Researcher: The target is an ArsR family transcriptional regulator from Acidipropionibacterium acidipropionici: MSDAKGTPSDDDLVFKALASPVRRQILDLLKESPRTTGEVCAKVQGLDRTTVLQHLRVLERAGIVNGDKVGRQRRLTLAPLPIKRIYDRWIGDYARAAVDLLESLGQ

The starting nanobody, numbered sequentially along its chain, is: EVKLVESGGGLVQPGGSLRLSCAASGSSFSDLWLGWYRQTPGKQRDLVADIDNRGIIRYGDSVKGRFTISRDNTKNTVYLQMNSLKPEDTAVYYCYGATDGARIYWGQGTQVTVSS

A model of the two together, with the target as the first chain:
Amino acid sequence: MSDAKGTPSDDDLVFKALASPVRRQILDLLKESPRTTGEVCAKVQGLDRTTVLQHLRVLERAGIVNGDKVGRQRRLTLAPLPIKRIYDRWIGDYARAAVDLLESLGQ
Amino acid sequence: EVKLVESGGGLVQPGGSLRLSCAASGSSFSDLWLGWYRQTPGKQRDLVADIDNRGIIRYGDSVKGRFTISRDNTKNTVYLQMNSLKPEDTAVYYCYGATDGARIYWGQGTQVTVSS
């Protein structure tokens, strides 16, 4: 359990990926529909193209964005399962524990 | 894998002109996004200009109207024409290339010095 490997866990990659307003904005755009890399860059105003590309790489490394080549463009799609696993393990579980505690106290 | 080689840097007087070139190899050049950043010591790299694979261009505010980016897909080369140079333009200029798979490649940089 406590043996460190020197690399982040899959959960750590997802948490780090979600810890950015820009990356959450990108995820919301892809939740609406698949988009090309160029379309994402155009919609995320105020950032250099290279900055947006770096965010996309973080999202792809975390496994929450997938890209497929379509002609001369790359189509990005949301892959939400790693986010659901974070919710189930780290958010839903703790919310359940808090509810259980409150119920035990309020008898 | 993409390799980028800058050339054309040097010493120039204020008000002068300089043309930087960046030759790319390794990937299909016409699909690359290409551009330049510049960096002074102790500061982060700032966007100078870039051009995507559709030809859409962006310029940094401090160079608009003075610098022109262009690409020649037959020579696998991107150019930065720098006119009306100022001492504030003194920096190391880095070429970048990006694939649509979000991989970013950087050149080694070329020094531009604007000084009398």

Modeller: Every structure and every effect on binding described here comes from computation, not from experiment.

Researcher: What happens with W33Q in the nanobody's CDR1, together with D100E in CDR3?

Modeller: That mutant is predicted to bind far worse, so the starting sequence stays as the working design. The binder's Trp33 spreads its ring across the target's Thr37, Gly38, Cys41, Arg49 and Leu53, while Asp100 forms a salt bridge with target Lys69 and rests against Arg74. The mutant has no reliable pose. Losing the ring is a plausible cause, but this pair doesn't separate the mutations.

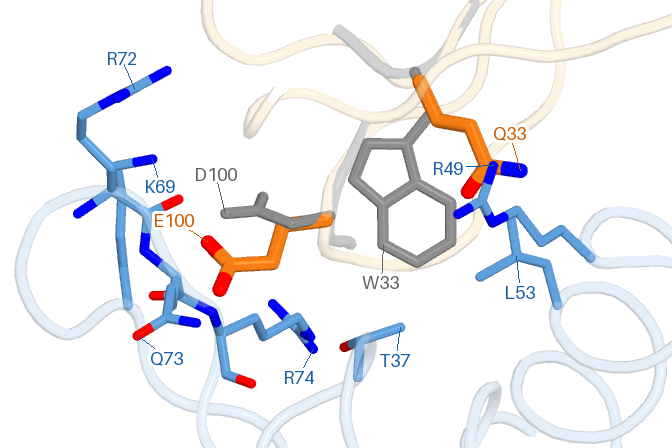
W33Q and D100E laid onto the earlier pose near target Thr37, Arg49, Leu53, Lys69 and Arg74, with old side chains gray, new ones orange and target residues blue. Each close-up shows one of several predicted models, with close polar atoms joined by dashes; some don't hold up in repeat predictions, and the text doesn't count them.

Researcher: And I56D in CDR2, with D100S?

Modeller: Predicted binding is much worse, with no dependable placement. The binder's Ile56 hydrogen-bonds to target Arg49 through its backbone, which aspartate could also do. Serine at 100 gives up the charge that pairs with target Lys69, but either mutation, or their combination, could be responsible.

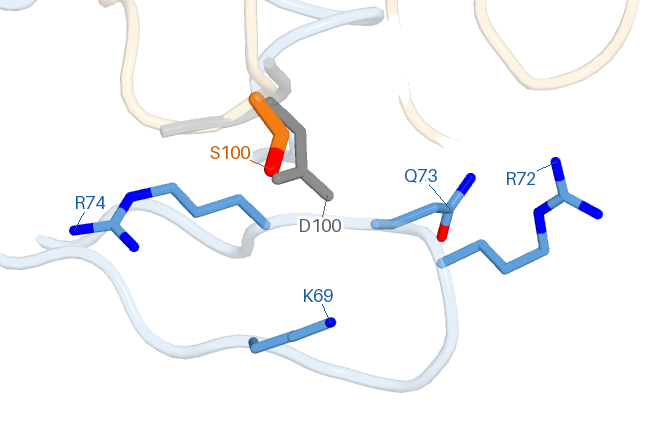
D100S beside target Lys69, Arg72, Gln73 and Arg74.

Researcher: What does N53Y in CDR2 do alone?

Modeller: It is predicted to bind far worse. The binder's Asn53 makes a backbone hydrogen bond to Arg72 in a target loop, and with tyrosine no convincing complex emerges. The bulky ring may keep the backbone from approaching that loop.

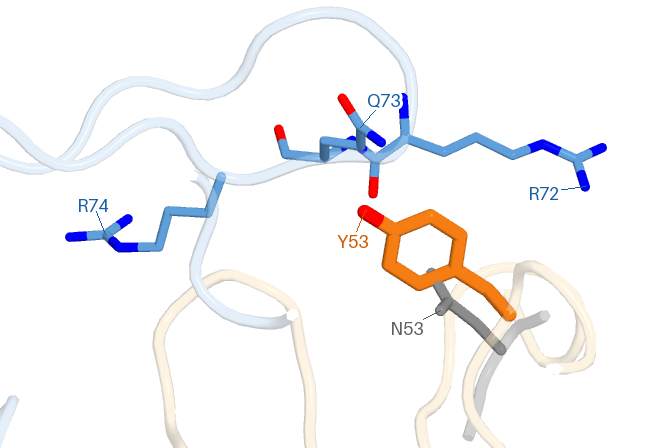
N53Y near target Arg72, Gln73 and Arg74.

Researcher: How about W33K?

Modeller: This mutant is also expected to bind far worse, and its pose is uncertain. Here the loss belongs to binder position 33 alone. Lysine probably can't replace a flat ring across the patch around target Leu53, and it would bring positive charge near target Arg49.

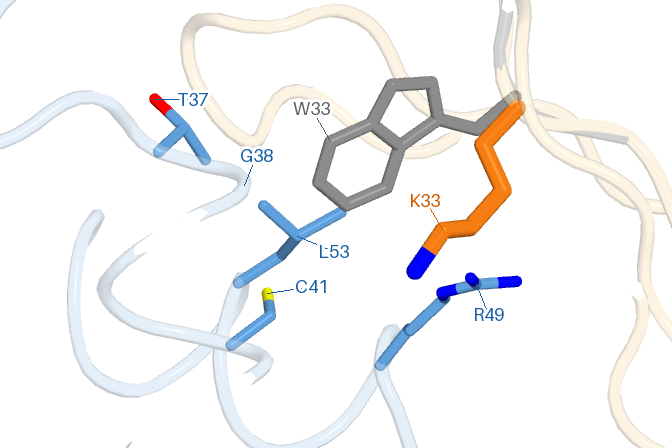
W33K laid onto the earlier pose, with target Thr37, Gly38, Cys41, Arg49 and Leu53.

Researcher: What about R103D and I104Y, both in CDR3?

Modeller: Together they are predicted to bind much worse. In the working design, Arg103 only grazes target Arg57, and Ile104 sits against Thr50 and Leu53 on a target helix. Tyrosine may be too large there, though without a trustworthy pose or separate mutants that remains a guess.

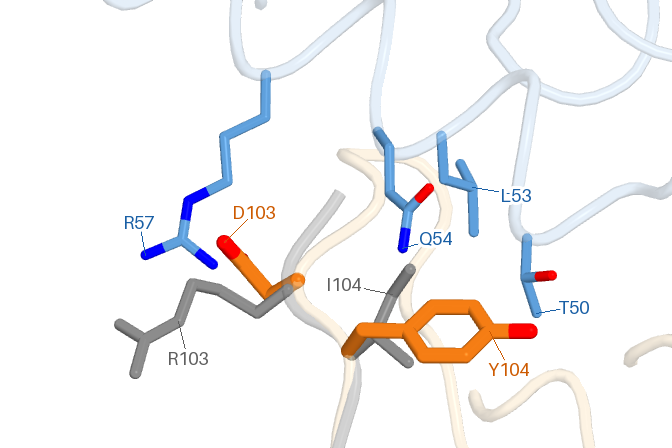
R103D and I104Y laid onto the earlier pose, with target Thr50, Leu53, Gln54 and Arg57.

Researcher: And two tyrosines, D50Y in CDR2 and A102Y in CDR3?

Modeller: Far worse binding is predicted, and the complex can't be placed reliably. The binder's Asp50 forms a salt bridge with target Arg49, and the small Ala102 lies against target Leu53. One mutation removes a charge pair and the other adds bulk at a close contact, so either could do the damage.

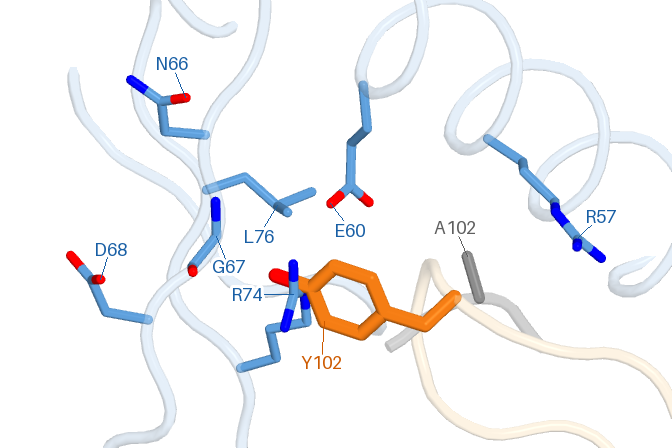
A102Y laid onto the earlier pose, near target Arg57, Glu60, Arg74 and Leu76.

Researcher: What if R103D comes with R54I in CDR2?

Modeller: That mutant is predicted to bind better and becomes the working design. The binder's Asp103 forms a salt bridge with target Arg57, where two arginines previously just brushed each other. Ile54, like the arginine it replaces, hardly touches target Gln73. The new charge pair is the likelier explanation, although neither mutation is isolated. It also casts suspicion on I104Y in the earlier pairing.

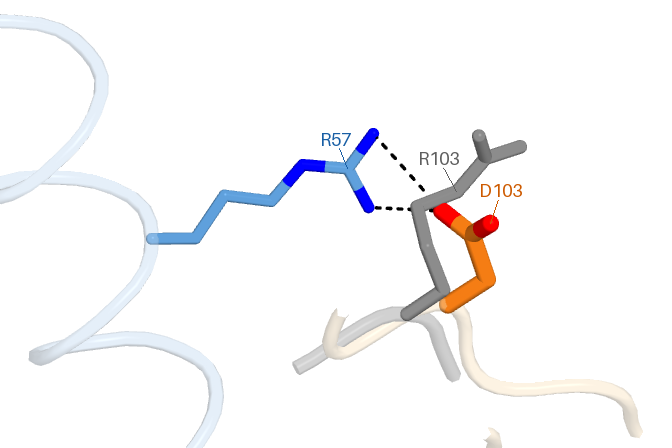
R103D beside target Arg57.

Researcher: How does D31W in CDR1 fare?

Modeller: It is predicted to bind far worse, with no credible pose. The binder's Asp31 pairs with target Arg72 in the starting design, but now only skims Lys69 and Arg72. Such light contacts don't explain so large a loss.

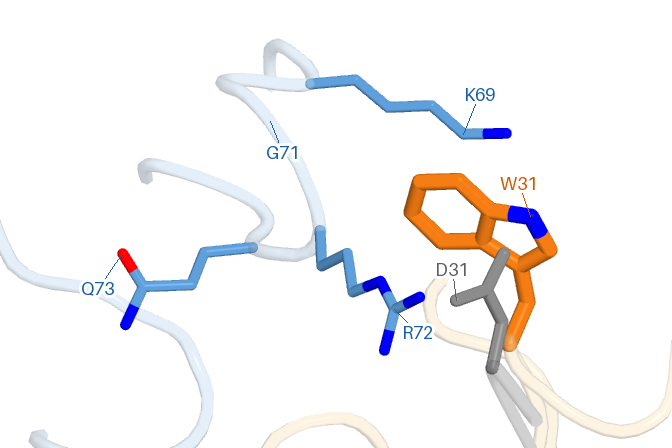
D31W near target Lys69, Gly71, Arg72 and Gln73.

Researcher: And D100P with G101M, in CDR3?

Modeller: Predicted binding is about the same, so neither is kept. The binder's Pro100 loses the salt bridge to target Lys69 and the packing against Arg74, but makes a backbone hydrogen bond to Arg74. Met101 leans on that arginine, which glycine scarcely reached, and binder Ile104 picks up contact with target Leu53. The gains and losses may cancel.

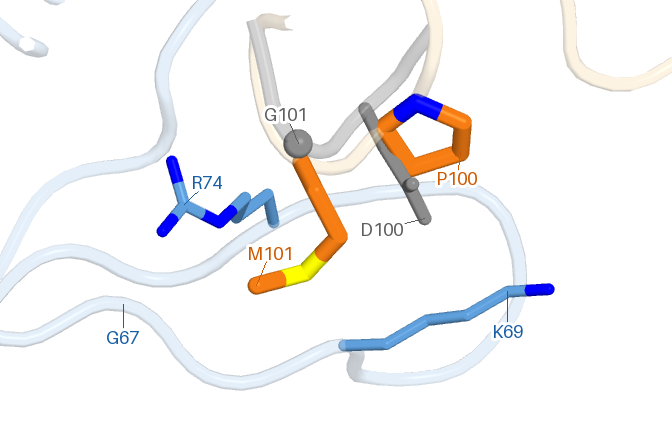
D100P and G101M with target Gly67, Lys69 and Arg74.

Researcher: What about Y96F and I104V, in the same loop?

Modeller: The pair is predicted to bind far worse and yields no reliable complex. The binder's Tyr96 and Ile104 both press against target Thr50, and Ile104 also meets Gln54. Only a hydroxyl and a methyl group are removed, which suggests that at least one of these positions needs a precise fit.

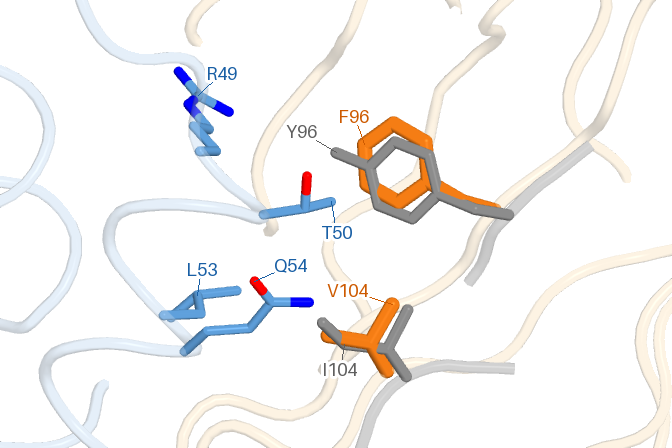
Y96F and I104V with target Arg49, Thr50, Leu53 and Gln54.

Researcher: What does D100E do on its own?

Modeller: It is predicted to bind better, and it joins the working design. The binder's Glu100 trades the salt bridge with target Lys69 for a hydrogen bond to the backbone of Arg74, while still lying against that residue. The extra methylene probably supplies the reach. Elsewhere, binder Ile54 settles against target Gln73, and framework Tyr37 loses its packing with target Thr50. This points to W33Q as the likely problem in the first mutant.

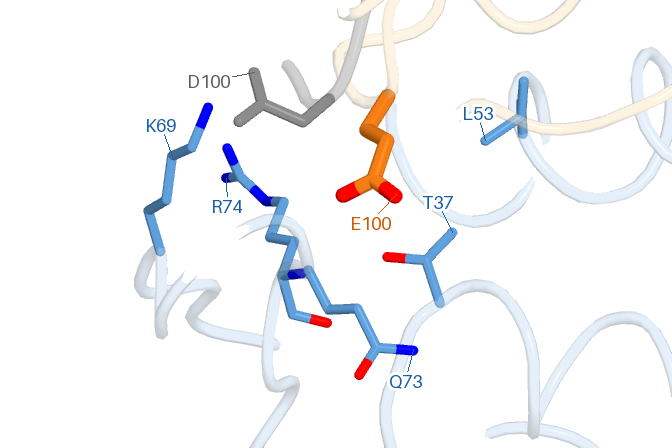
D100E among target Thr37, Leu53, Lys69, Gln73 and Arg74.

Researcher: And D31K with R58Y in CDR2?

Modeller: This one is predicted to bind worse, and it adopts a different pose. The binder's Tyr58 still lies against target Arg49 but lacks Arg58's hydrogen bond to the backbone of target Leu47. Binder position 31 goes from grazing target Lys69 to a backbone hydrogen bond with Arg57. Removing the positive charge beside Arg49 brings no net benefit in this pair, though the shifted pose makes the cause hard to assign.

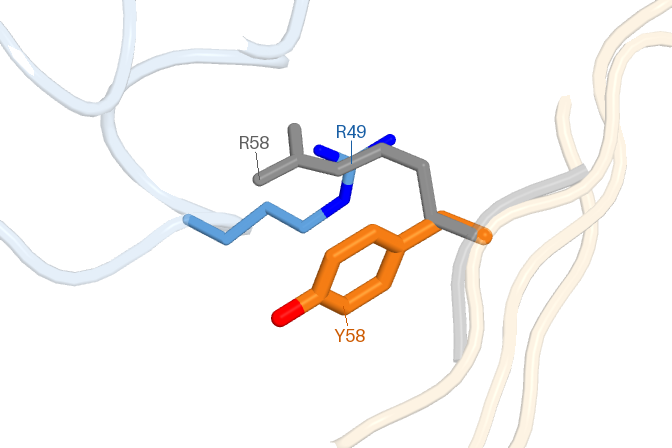
R58Y beside target Arg49, with the old binder laid onto the new pose.

Researcher: How about L34V in CDR1 with G101T?

Modeller: Better binding is predicted, and both mutations are carried forward. The binder's Gly101 only brushed target Arg57, whereas Thr101 rests on Arg74, and neighbouring Glu100 gains a hydrogen bond to target Thr37. Binder position 34 has no steady target contact before or after. Threonine offers the more visible explanation, but valine could help indirectly.

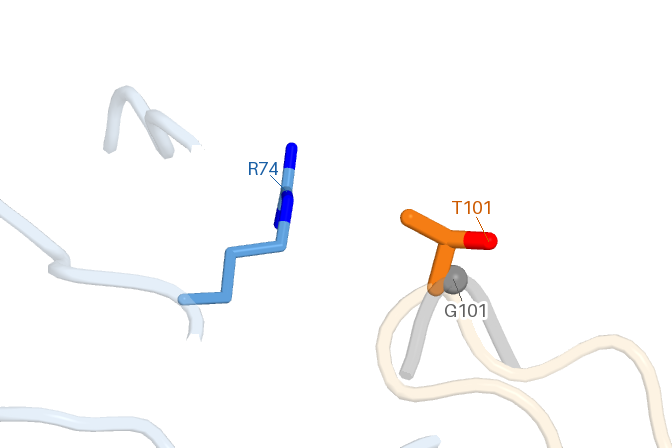
G101T beside target Arg74.

Researcher: What happens with S30V in CDR1 and I104V?

Modeller: The mutant is expected to bind far worse, with no dependable pose. The binder's Ser30 makes a backbone hydrogen bond to target Arg72, and Ile104 touches target Thr50 and Gln54. Both mutants containing I104V fare badly, hinting that valine is too short, although neither tests it alone.

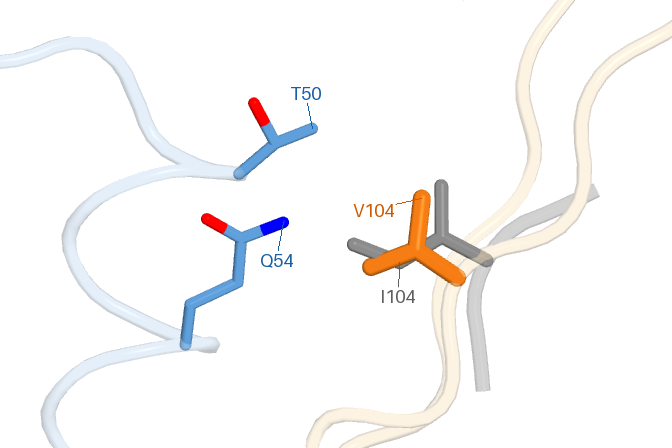
I104V with target Thr50 and Gln54.

Researcher: And W33Y with I56D?

Modeller: It is predicted to bind about equally well, so the working design stays. The binder's Tyr33 keeps contact with target Arg49 and Leu53 but loses Thr37, Gly38 and Cys41. Asp56 retains the backbone hydrogen bond to Arg49 and adds a salt bridge to it, while binder Ala102 gains contact with target Gln54. A smaller aromatic ring seems workable here, perhaps because the new charge pair compensates.

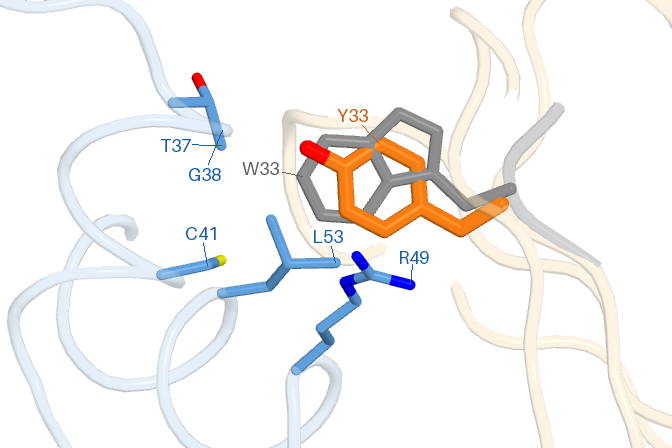
W33Y with target Thr37, Gly38, Cys41, Arg49 and Leu53.

Researcher: What about D52A and I57V, both in CDR2?

Modeller: They are predicted to bind much worse, leaving the pose unresolved. The binder's Asp52 lies against target Arg49 and forms a salt bridge with it, whereas Ile57 hardly reaches it. The missing carboxylate is the stronger suspect.

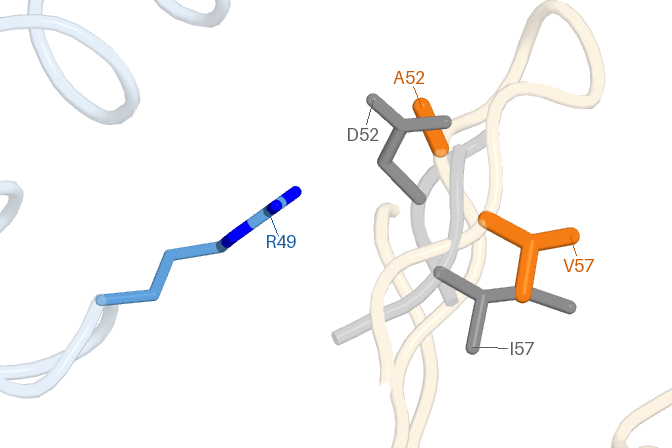
D52A and I57V beside target Arg49.

Researcher: What does S30Y do?

Modeller: Predicted binding is essentially unchanged, and the mutation isn't kept. The binder's Tyr30 preserves the backbone hydrogen bond to target Arg72 and adds packing against it, while binder Asp31 gains a salt bridge with target Lys69. Extra contacts evidently don't guarantee a better prediction.

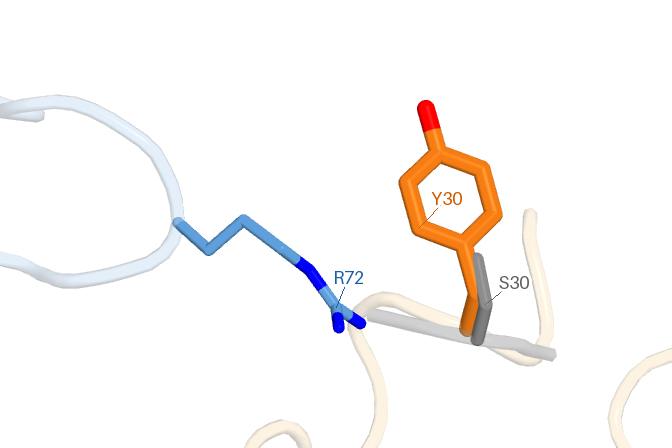
S30Y beside target Arg72.

Researcher: And I54Q with Y96N?

Modeller: That pair is predicted to bind far worse. The binder's Gln54 rests on target Gln73 as isoleucine did. Asn96 replaces tyrosine's packing against target Thr50 with a hydrogen bond, and binder Ile104 loses contact with target Gln54. Poorer packing along that helix may be the cause, though I54Q could contribute.

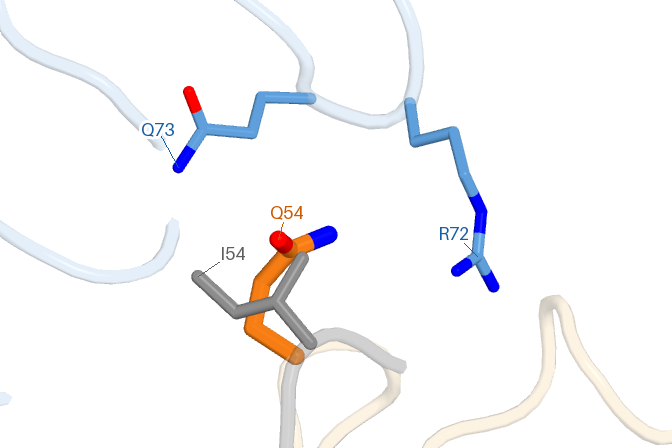
I54Q with target Arg72 and Gln73.

Researcher: How does D52S fare?

Modeller: Much worse binding is predicted, with no reliable pose. Serine is polar but can't replace the salt bridge between binder Asp52 and target Arg49. This single mutation agrees with the pair containing D52A, suggesting that the negative charge matters.

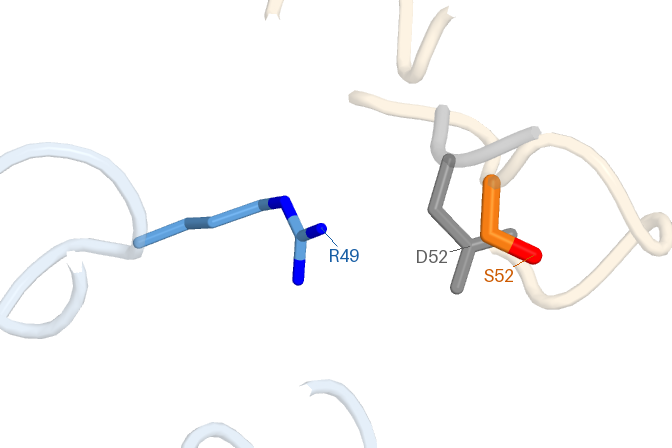
D52S beside target Arg49.

Researcher: Which design comes out best overall?

Modeller: The one carrying L34V, R54I, D100E, G101T and R103D. It is predicted to bind far better than the start, with a confidently modelled interface. Its sequence is: EVKLVESGGGLVQPGGSLRLSCAASGSSFSDLWVGWYRQTPGKQRDLVADIDNIGIIRYGDSVKGRFTISRDNTKNTVYLQMNSLKPEDTAVYYCYGATETADIYWGQGTQVTVSS

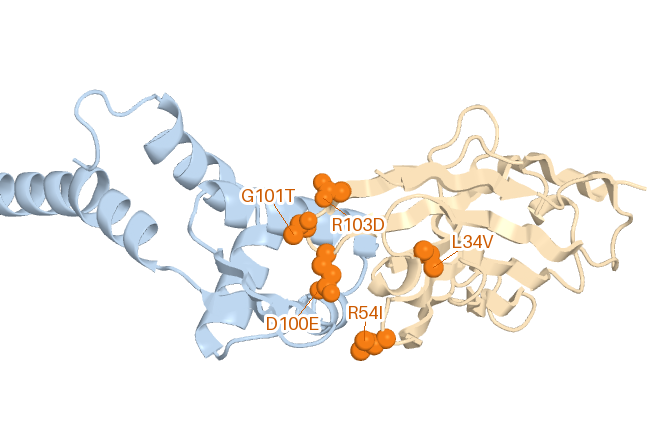
The whole final complex, with the target pale blue, the binder pale orange and side chains that differ from the start as orange spheres.

Researcher: So what does this target want from a binder?

Modeller: The predictions favor acidic side chains placed to meet its arginines. Binder Asp50 and Asp52 pair with target Arg49, with the clearest evidence for Asp52, and Asp103 pairs with target Arg57. At binder position 100, glutamate is preferred to aspartate and reaches target Thr37 and the Arg74 backbone, with Thr101 packed alongside.

They also favor an aromatic ring at binder position 33, over target Arg49 and Leu53, and keeping Tyr96 and Ile104 against the helix around target Thr50. Hydrogen bonds complete the site: from the backbone at binder positions 30 and 53 to target Arg72, from framework Tyr37 to target Asp48 and Thr50, and from binder Arg58 to target Leu47.

In the binder, they disfavor lysine at 33, removing the acid at 52, tryptophan at 31 and tyrosine at 53. Changes at 96 or 104 also look risky, even small ones, although that evidence comes only from paired mutations.